The antibody in this run covered a helical face near the N-terminus of a putative transcriptional regulator from Bacillales, along with the loop that follows it and a neighboring patch near the C-terminus. The surface mixes charged side chains with exposed hydrophobic ones.

Target sequence: MKILVKDLKQLNRLLVLNGYSKRSFGLVLDVSATTMSQICNGKRNPSPKVAKLICDELAVSFDDVFEVVTK

Starting antibody Fv: VH: QVQLVQSGAEVKKPGASVKVSCKASGYTSTNYLMHWVRQAPGQGLEWMGEIYLENDETNYNEKFNTRVTMTRDTSTSTVYMELSSLRSEDTAVYYCVLIRIPGRREPSFYWGQGTTVTVSS VL: DIQLTQSPSFLSASVGDRVTITCSASTSLKHLEWYQQKPGKAPKLLIYTISNLASGVPSRFSGSGSGTEFTLTISSLQPEDFATYYCHQSLIPPSTFGQGTKLEIK

Modelled complex:
């Protein structure tokens, strides 16, 4: 099971819309700046926990930002 | 404390272009979107597009995406919206809006004073 | 694109009336704003995130709804409430507004 960001441009837009940099967003979620940067540029798939933290903080549904791929 | 000051009113002929400026001051961080919204006389609000102040990335309303261009001059903290191939229906007040809409906190909206653009033959 | 449809488009009411304006979205939304706009002025935020009252807005204004259906309510209409009201979403580009509801005071 993998969790993919549907649209990296939209994720980055949501961070800006919420007033976050990648670093400040990581601080709020207690996620390292490296991990957050890798998620936001598509180099890392978030864990289910991190995906939930992202959606909760941005007040969006999972399907607005992420999709699940079974392989 | 955040202030947006737009350029003055413009009168244009059909087929011309207009470039409206929006100078932003009083903010300490570039984590904002700047929207451009227009309103024709007696009509509703229409989103034209946005520019990210952090990296100059843009999203345009497809109605305008071939005619609208948004750029930024970081040295003067000024954003420009250019609308080309003007038509009479482009007559409107054009607003720049500095925006944050946090999921968990109150949004920040800072509106420019508006720029009237009149397109007449 | 997310469509926002307001009802009614025009409303005439008396001071003291309870007024309700609805906004129907083409998809489920978790974020929706309500704005008040008076002639010649930029819109003013009334309600954010569906139901939260913005700072400095009188408590007679309230928002409610979920899914695709949302309402703005003025519990006791005042003369200064003569304006046009818009619902708005900016979560998914293109950012969209409802067509507006013009409220006139009898």
């Amino acid at each position: 099971m993998k969790i993919l960001v549907k649209d990296l441009k939209q994720l980055n837009r949501l961070l800006v819309l919420n007033g976050y940099s990648k670093r400040s967003f990581g601080l709020v979620l207690d996620v390292s700046a490296t991990t957050m940067s890798q998620i936001c540029n598509g180099k890392r798939n978030p864990s289910p926990k991190v995906a939930k933290l992202i959606c909760d903080e941005l007040a969006v549904s999972f399907d607005d930002v992420f999709e699940v791929v079974t392989k | 404390q955040v202030q947006l000051v737009q350029s003055g009113a413009e009168v244009k002929k059909p087929g011309a272009s207009v470039k409206v400026s929006c100078k932003a001051s009083g903010y300490t961080s570039t984590n904002y979107l700047m929207h451009w919204v227009r309103q024709a006389p007696g009509q509703g609000l229409e989103w034209m597009g946005e520019i990210y102040l952090e990296n100059d990335e843009t999203n345009y309303n497809e109605k305008f995406n071939t005619r609208v261009t948004m750029t930024r001059d970081t040295s003067t903290s000024t954003v420009y919206m250019e609308l080309s191939s003007l038509r009479s229906e482009d007559t409107a007040v054009y607003y720049c809006v500095l925006i944050r809409i946090p999921g968990r906190r109150e949004p920040s909206f800072y509106w420019g004073q508006g720029t009237t653009v009149t397109v007449s033959s | 694109d997310i469509q926002l449809t307001q009802s009614p488009s025009f409303l005439s009411a008396s001071v003291g009336d309870r007024v309700t304006i609805t906004c129907s979205a083409s998809t489920s939304l978790k974020h929706l704003e309500w704005y008040q706009q008076k002639p010649g002025k930029a819109p003013k935020l009334l309600i954010y995130t569906i139901s939260n009252l913005a700072s400095g807005v009188p408590s007679r204004f309230s928002g409610s709804g979920s899914g695709t259906e949302f309402t703005l309510t003025i519990s006791s209409l005042q003369p200064e409430d003569f304006a046009t009201y818009y619902c708005h979403q900016s979560l998914i580009p293109p950012s969209t507004f409802g067509q507006g509801t013009k409220l006139e005071i009898k």

Numbering runs sequentially along each chain. At the start, target R13 lay between the heavy and light chains, with heavy-chain loops over target V16 and L17 and light-chain loops over target L14 and V60.

All structures and outcomes here are computed predictions, and none comes from an assay. A script chose the mutations, and each variant was compared with its parent, the best design up to that point.

## Variant 1: Threonine and proline

Heavy-chain R100→T came with light-chain L91→P. The arginine had rested on target G19, while the leucine touched target L14 and V60 and hydrogen-bonded through its backbone to target Q10 and R13.

Predicted binding went down sharply, and no reliable complex emerged. Proline may have distorted CDR-L3, though the arginine's loss could also have mattered.

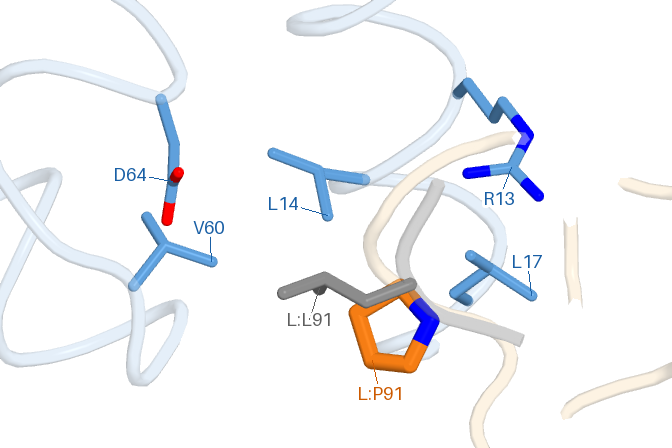
Light-chain L91→P near target R13, L14 and V60, with the old side chain gray, the new one orange and target residues blue. Here and below, any dashes link polar atoms that lie close in one sampled model; the text follows the consensus of the predictions, so the two can differ.

## Variant 2: Charges to amides

Heavy-chain E50→Q altered the salt-bridge partner of target R13, and light-chain K30→N replaced a lysine lying against target S61.

Set against the parent, modelled binding was inferior, with the binding position uncertain. Glutamine keeps glutamate's shape without its charge, making the salt bridge a natural suspect.

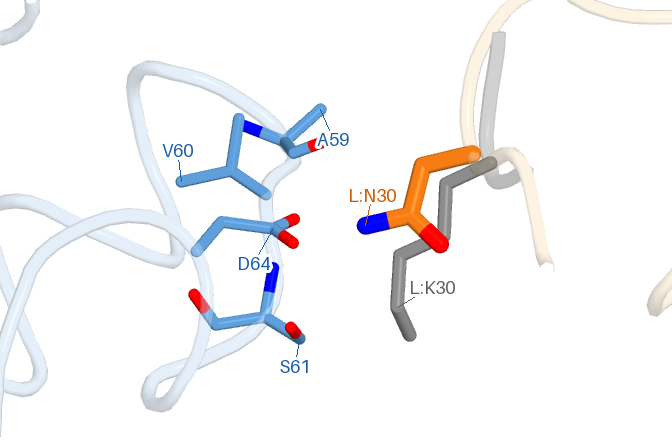
Light-chain K30→N, overlaid on the parent's pose, near target A59, V60 and S61.

## Variant 3: Phenylalanines

Heavy-chain L33→F changed a residue touching target R13, V16 and L17. Light-chain P93→F changed another neighbor of target R13.

Predicted affinity rose above the parent's, and both mutations were carried forward. The rings kept the same partners, perhaps covering them more fully. Light-chain I92 also reached target D64, although some heavy-chain contacts lapsed.

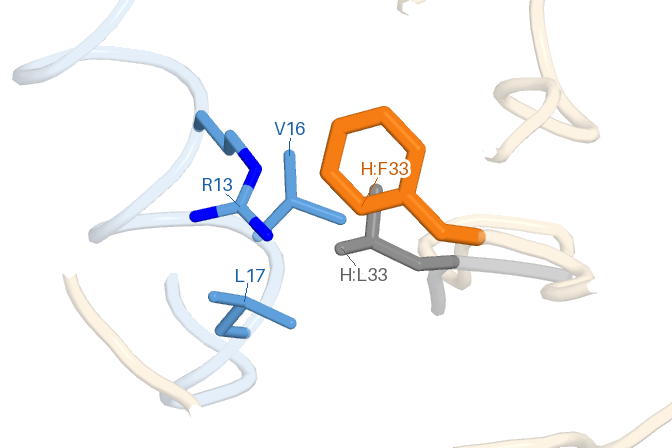
Heavy-chain L33→F beside target R13, V16 and L17.

## Variant 4: Tyrosine and lysine

Heavy-chain N59→Y replaced a hydrogen-bond partner of target K9, and heavy-chain R105→K replaced an arginine grazing target N18.

The computed verdict was greatly reduced binding. The tyrosine leaned on target K9 and R13 without the hydrogen bond, and the lysine found no lasting partner. Heavy-chain I101 also lost its backbone bond to target L17. Extra bulk seemed a poor substitute for polar contacts.

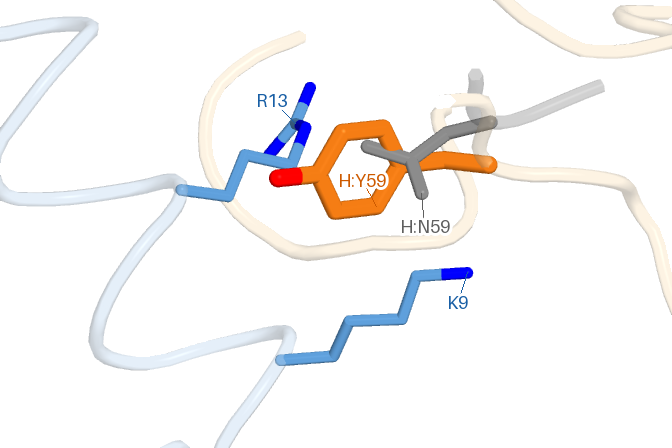
Heavy-chain N59→Y beside target K9 and R13.

## Variant 5: Glycine and arginine

Heavy-chain N59→G removed the side chain bonded to target K9, while light-chain K30→R lengthened the one beside target S61.

Bearing these mutations, the antibody was predicted to bind less strongly. The arginine gained a salt bridge to target D56 and contacts with target A59 and V60, but the glycine lost hold of the target. Giving up the asparagine's hydrogen bond may have outweighed those gains.

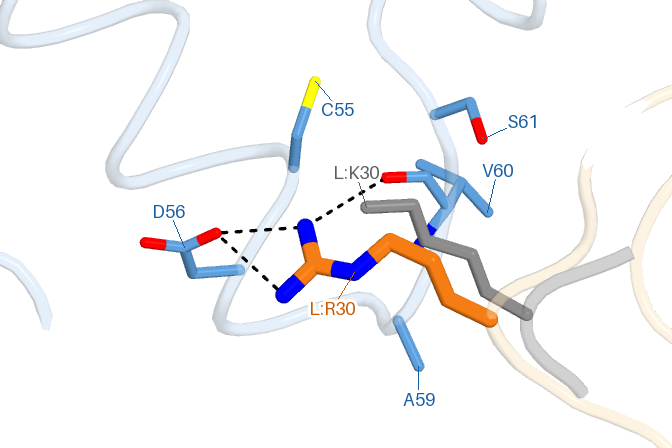
Light-chain K30→R near target D56, A59, V60 and S61.

## Variant 6: CDR-H1 neighbors

Heavy-chain Y32→E changed a residue brushing target V16. Heavy-chain F33→L restored leucine against target R13, V16 and L17.

Predicted binding was diminished. The glutamate stayed peripheral, and the leucine no longer reached target R13. Either thinner packing or a charge near hydrophobic surface could explain it.

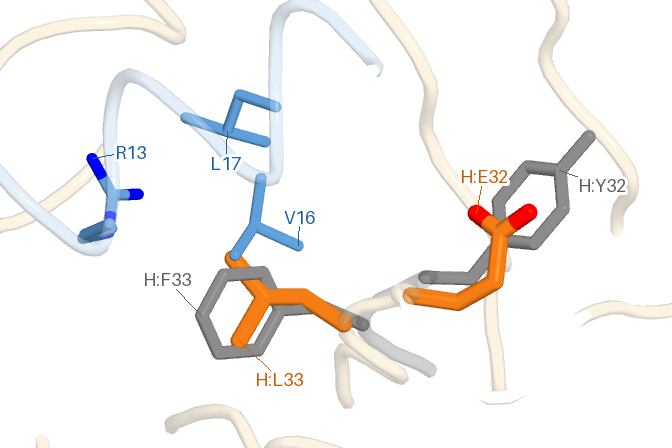
Heavy-chain F33→L and Y32→E near target R13, V16 and L17.

## Variant 7: Leucine and asparagine

Heavy-chain F33→L returned alongside light-chain F93→N. Both rings had touched target R13, the heavy-chain one also covering target V16 and L17.

Modelled binding dropped steeply. The leucine kept those partners and the asparagine hydrogen-bonded to target R13, but light-chain L91 slipped off target A59 and V60. Both variants that restored heavy-chain L33 fared worse, suggesting a preference for phenylalanine without isolating it.

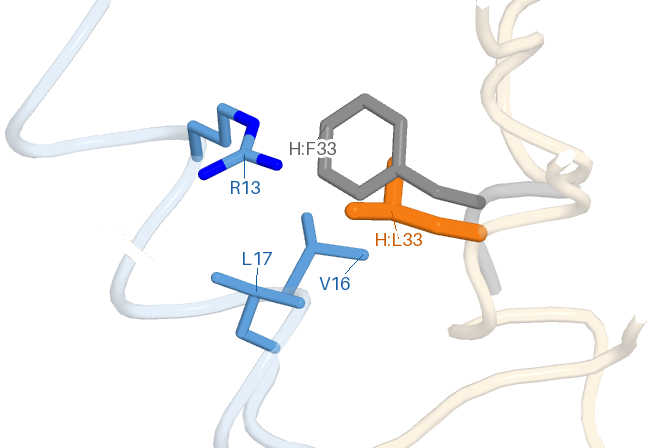
Heavy-chain F33→L beside target R13, V16 and L17.

## Variant 8: Isoleucine and glycine

Heavy-chain R100→I replaced an arginine lying on target N18 and G19, and light-chain F93→G removed the ring beside target R13.

Predicted binding was about the same as the parent's, which was retained. The isoleucine only skimmed the target, while the glycine and light-chain S90 made backbone hydrogen bonds to target R13. These may have offset the lost packing.

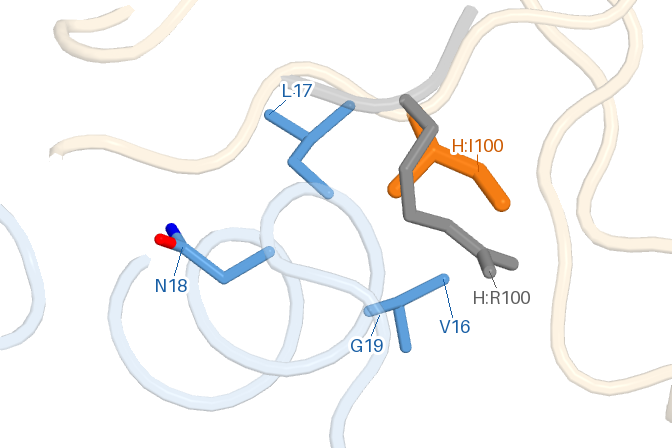
Heavy-chain R100→I near target L17, N18 and G19.

## Variant 9: Position 31 in each chain

Heavy-chain N31→V replaced a residue hydrogen-bonded to the backbone of target Y20. Light-chain H31→Y enlarged one in faint contact with target A59.

Predicted affinity sank far below the parent's, and the complex could not be placed with confidence. Valine's side chain cannot hydrogen-bond, and tyrosine may have crowded the interface.

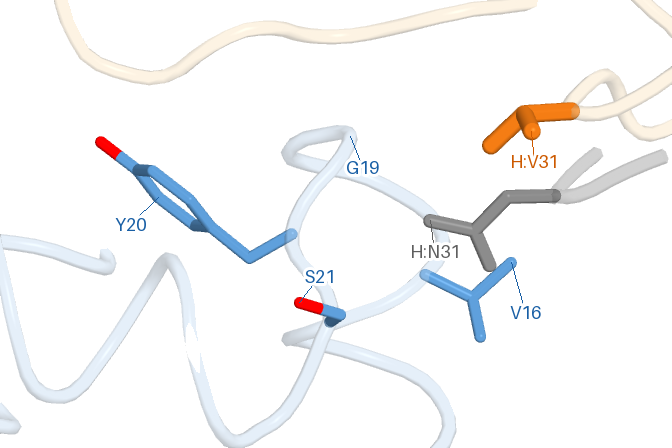
Heavy-chain N31→V near target G19, Y20 and S21.

## Variant 10: Reshaping CDR-L3

Light-chain L91→I accompanied light-chain F93→G. The leucine had touched target L14, A59 and V60 and bonded through its backbone to target R13, which the phenylalanine also touched.

The modelled verdict was essentially unchanged binding, so the parent stayed. The isoleucine kept only target L14, while the glycine and light-chain S90 hydrogen-bonded to target R13. Again, backbone bonding appeared able to compensate for the ring.

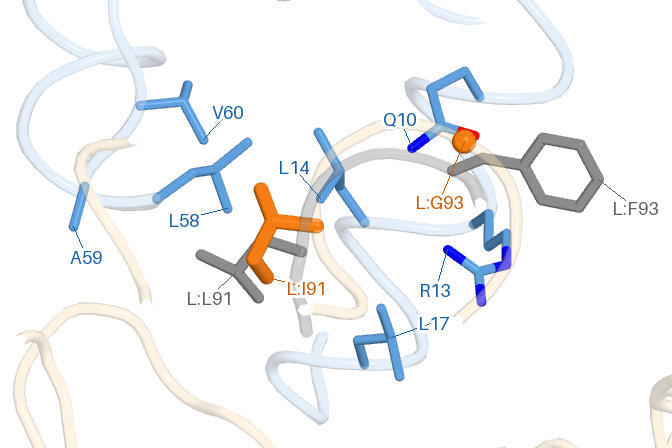
Light-chain L91→I and F93→G near target R13, L14 and V60.

## Variant 11: Lysine and valine

Light-chain L29→K changed a residue with no consistent target contact. Light-chain L91→V shortened the side chain against target L14, A59 and V60.

This antibody was expected to bind more strongly and became the parent. The lysine formed a salt bridge with target D64, which light-chain T27 also hydrogen-bonded. The valine kept only its backbone bond to target R13, and several CDR-H3 contacts faded, so charge pairing was the likelier source of the gain.

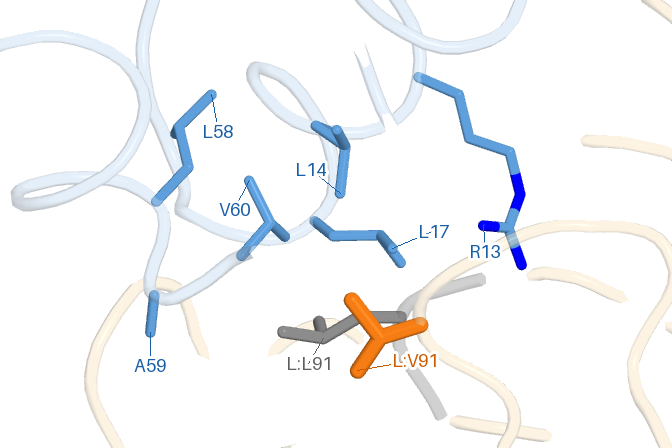
Light-chain L91→V near target R13, L14, A59 and V60.

## Variant 12: Aliphatic side chains

Light-chain S90→I came with light-chain F93→L. The serine's backbone had bonded to target R13. The phenylalanine now spanned target K9, Q10 and R13, with a backbone bond to target Q10.

Computed binding was greatly diminished. Both backbone bonds survived, but the leucine packed only against target R13. Since earlier variants tolerated glycine there, crowding by the isoleucine is plausible, though the contacts do not settle it.

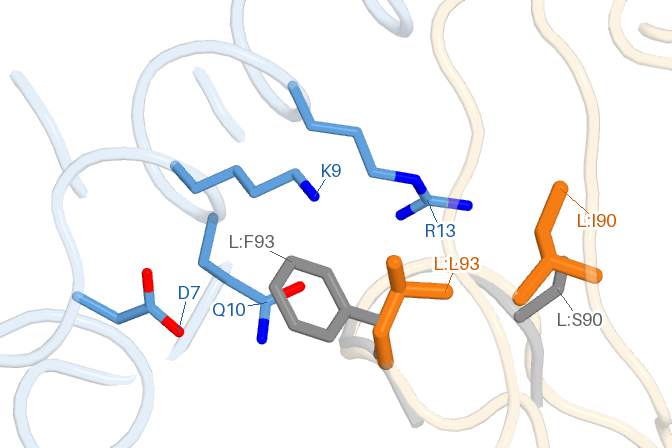
Light-chain F93→L and S90→I near target K9, Q10 and R13.

## Variant 13: Arginine and leucine

Heavy-chain Y52→R replaced a ring against target V16. Light-chain I92→L rearranged a side chain touching target Q10, L14 and D64.

Predicted binding fell a long way. The arginine still met target V16, but the leucine lost target L14, and light-chain T27 let go of target D64. Poorer hydrophobic fit may have contributed, as may added positive charge near target R13.

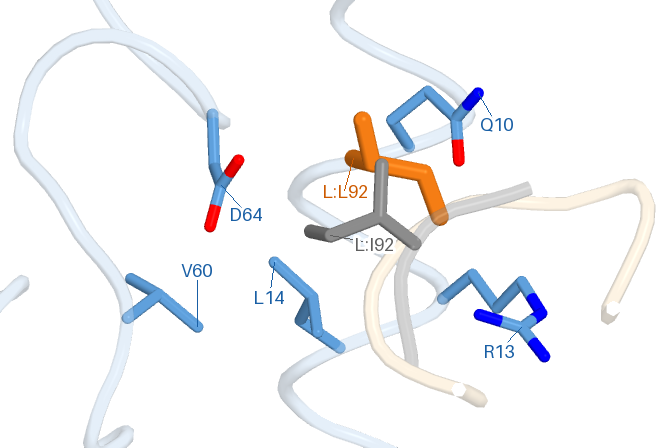
Light-chain I92→L near target Q10, L14 and D64.

## Variant 14: Aspartate and asparagine

Heavy-chain E50→D shortened the acid paired with target R13, while light-chain I92→N put a polar group against target Q10, L14 and D64.

Modelled binding was far inferior to the parent's, with no dependable arrangement found. Aspartate may have fallen short of the arginine, and asparagine is a poor match for the target's leucine.

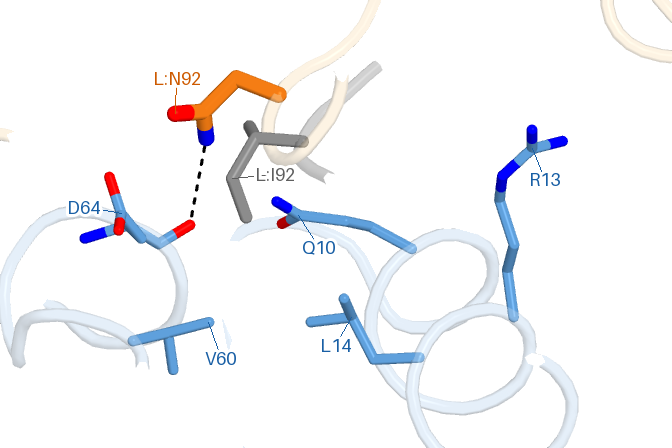
Light-chain I92→N near target Q10, L14 and D64.

## Variant 15: Along CDR-H3

Heavy-chain G103→Y replaced a glycine just brushing target N18. Heavy-chain E106→S changed a residue without a regular target partner.

Predicted affinity climbed above the parent's, and both mutations were kept. The tyrosine lay against target L17 and formed a backbone-to-backbone hydrogen bond with it, while heavy-chain P102 settled on target N18. The serine made no lasting contact, so the tyrosine probably mattered more.

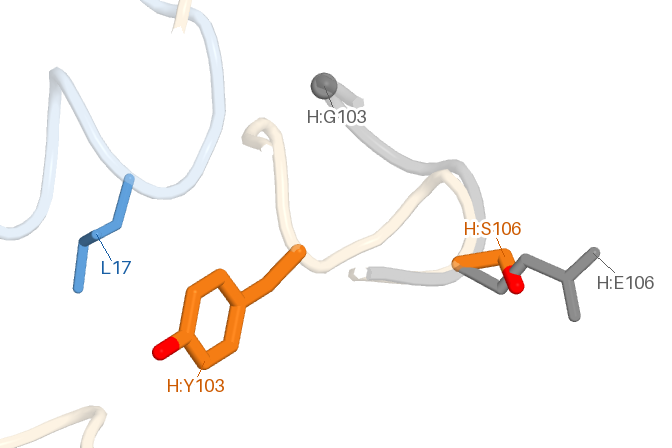
Heavy-chain G103→Y and E106→S with target L17, the parent overlaid on the new pose.

## What this target wants

Variant 15 was the best overall, with a confidently modelled interface and far stronger predicted binding than the start. It carried heavy-chain L33→F, G103→Y and E106→S, plus light-chain L29→K, L91→V and P93→F.

Final sequence: VH: QVQLVQSGAEVKKPGASVKVSCKASGYTSTNYFMHWVRQAPGQGLEWMGEIYLENDETNYNEKFNTRVTMTRDTSTSTVYMELSSLRSEDTAVYYCVLIRIPYRRSPSFYWGQGTTVTVSS VL: DIQLTQSPSFLSASVGDRVTITCSASTSKKHLEWYQQKPGKAPKLLIYTISNLASGVPSRFSGSGSGTEFTLTISSLQPEDFATYYCHQSVIFPSTFGQGTKLEIK

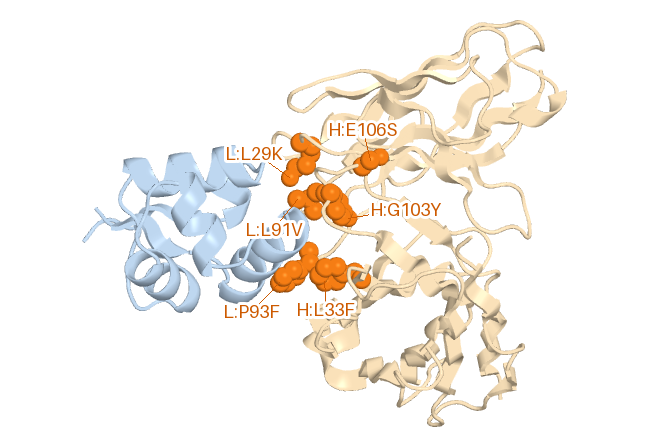
The final complex, with the target pale blue, the antibody pale orange and side chains that differ from the start as orange spheres.

Because mutations came in pairs, individual preferences remain inferences. The predictions favor surrounding target R13 with a full-length acid at heavy-chain E50 and backbone hydrogen bonds from light-chain S90 and V91. Light-chain F93 adds packing there, although glycine was tolerated in earlier parents.

They also favor aromatic cover for target V16 and L17, from heavy-chain F33, Y52 and Y103, and a branched hydrophobe, light-chain I92, against target L14. At the edges, target K9 suits a small hydrogen-bonding side chain like heavy-chain N59, and target D64 a positive one like light-chain K29.

The changes to avoid, on these predictions, are neutralizing or shortening heavy-chain E50, giving up the hydrogen bond from heavy-chain N59, enlarging light-chain S90, replacing light-chain I92 and putting proline at light-chain position 91.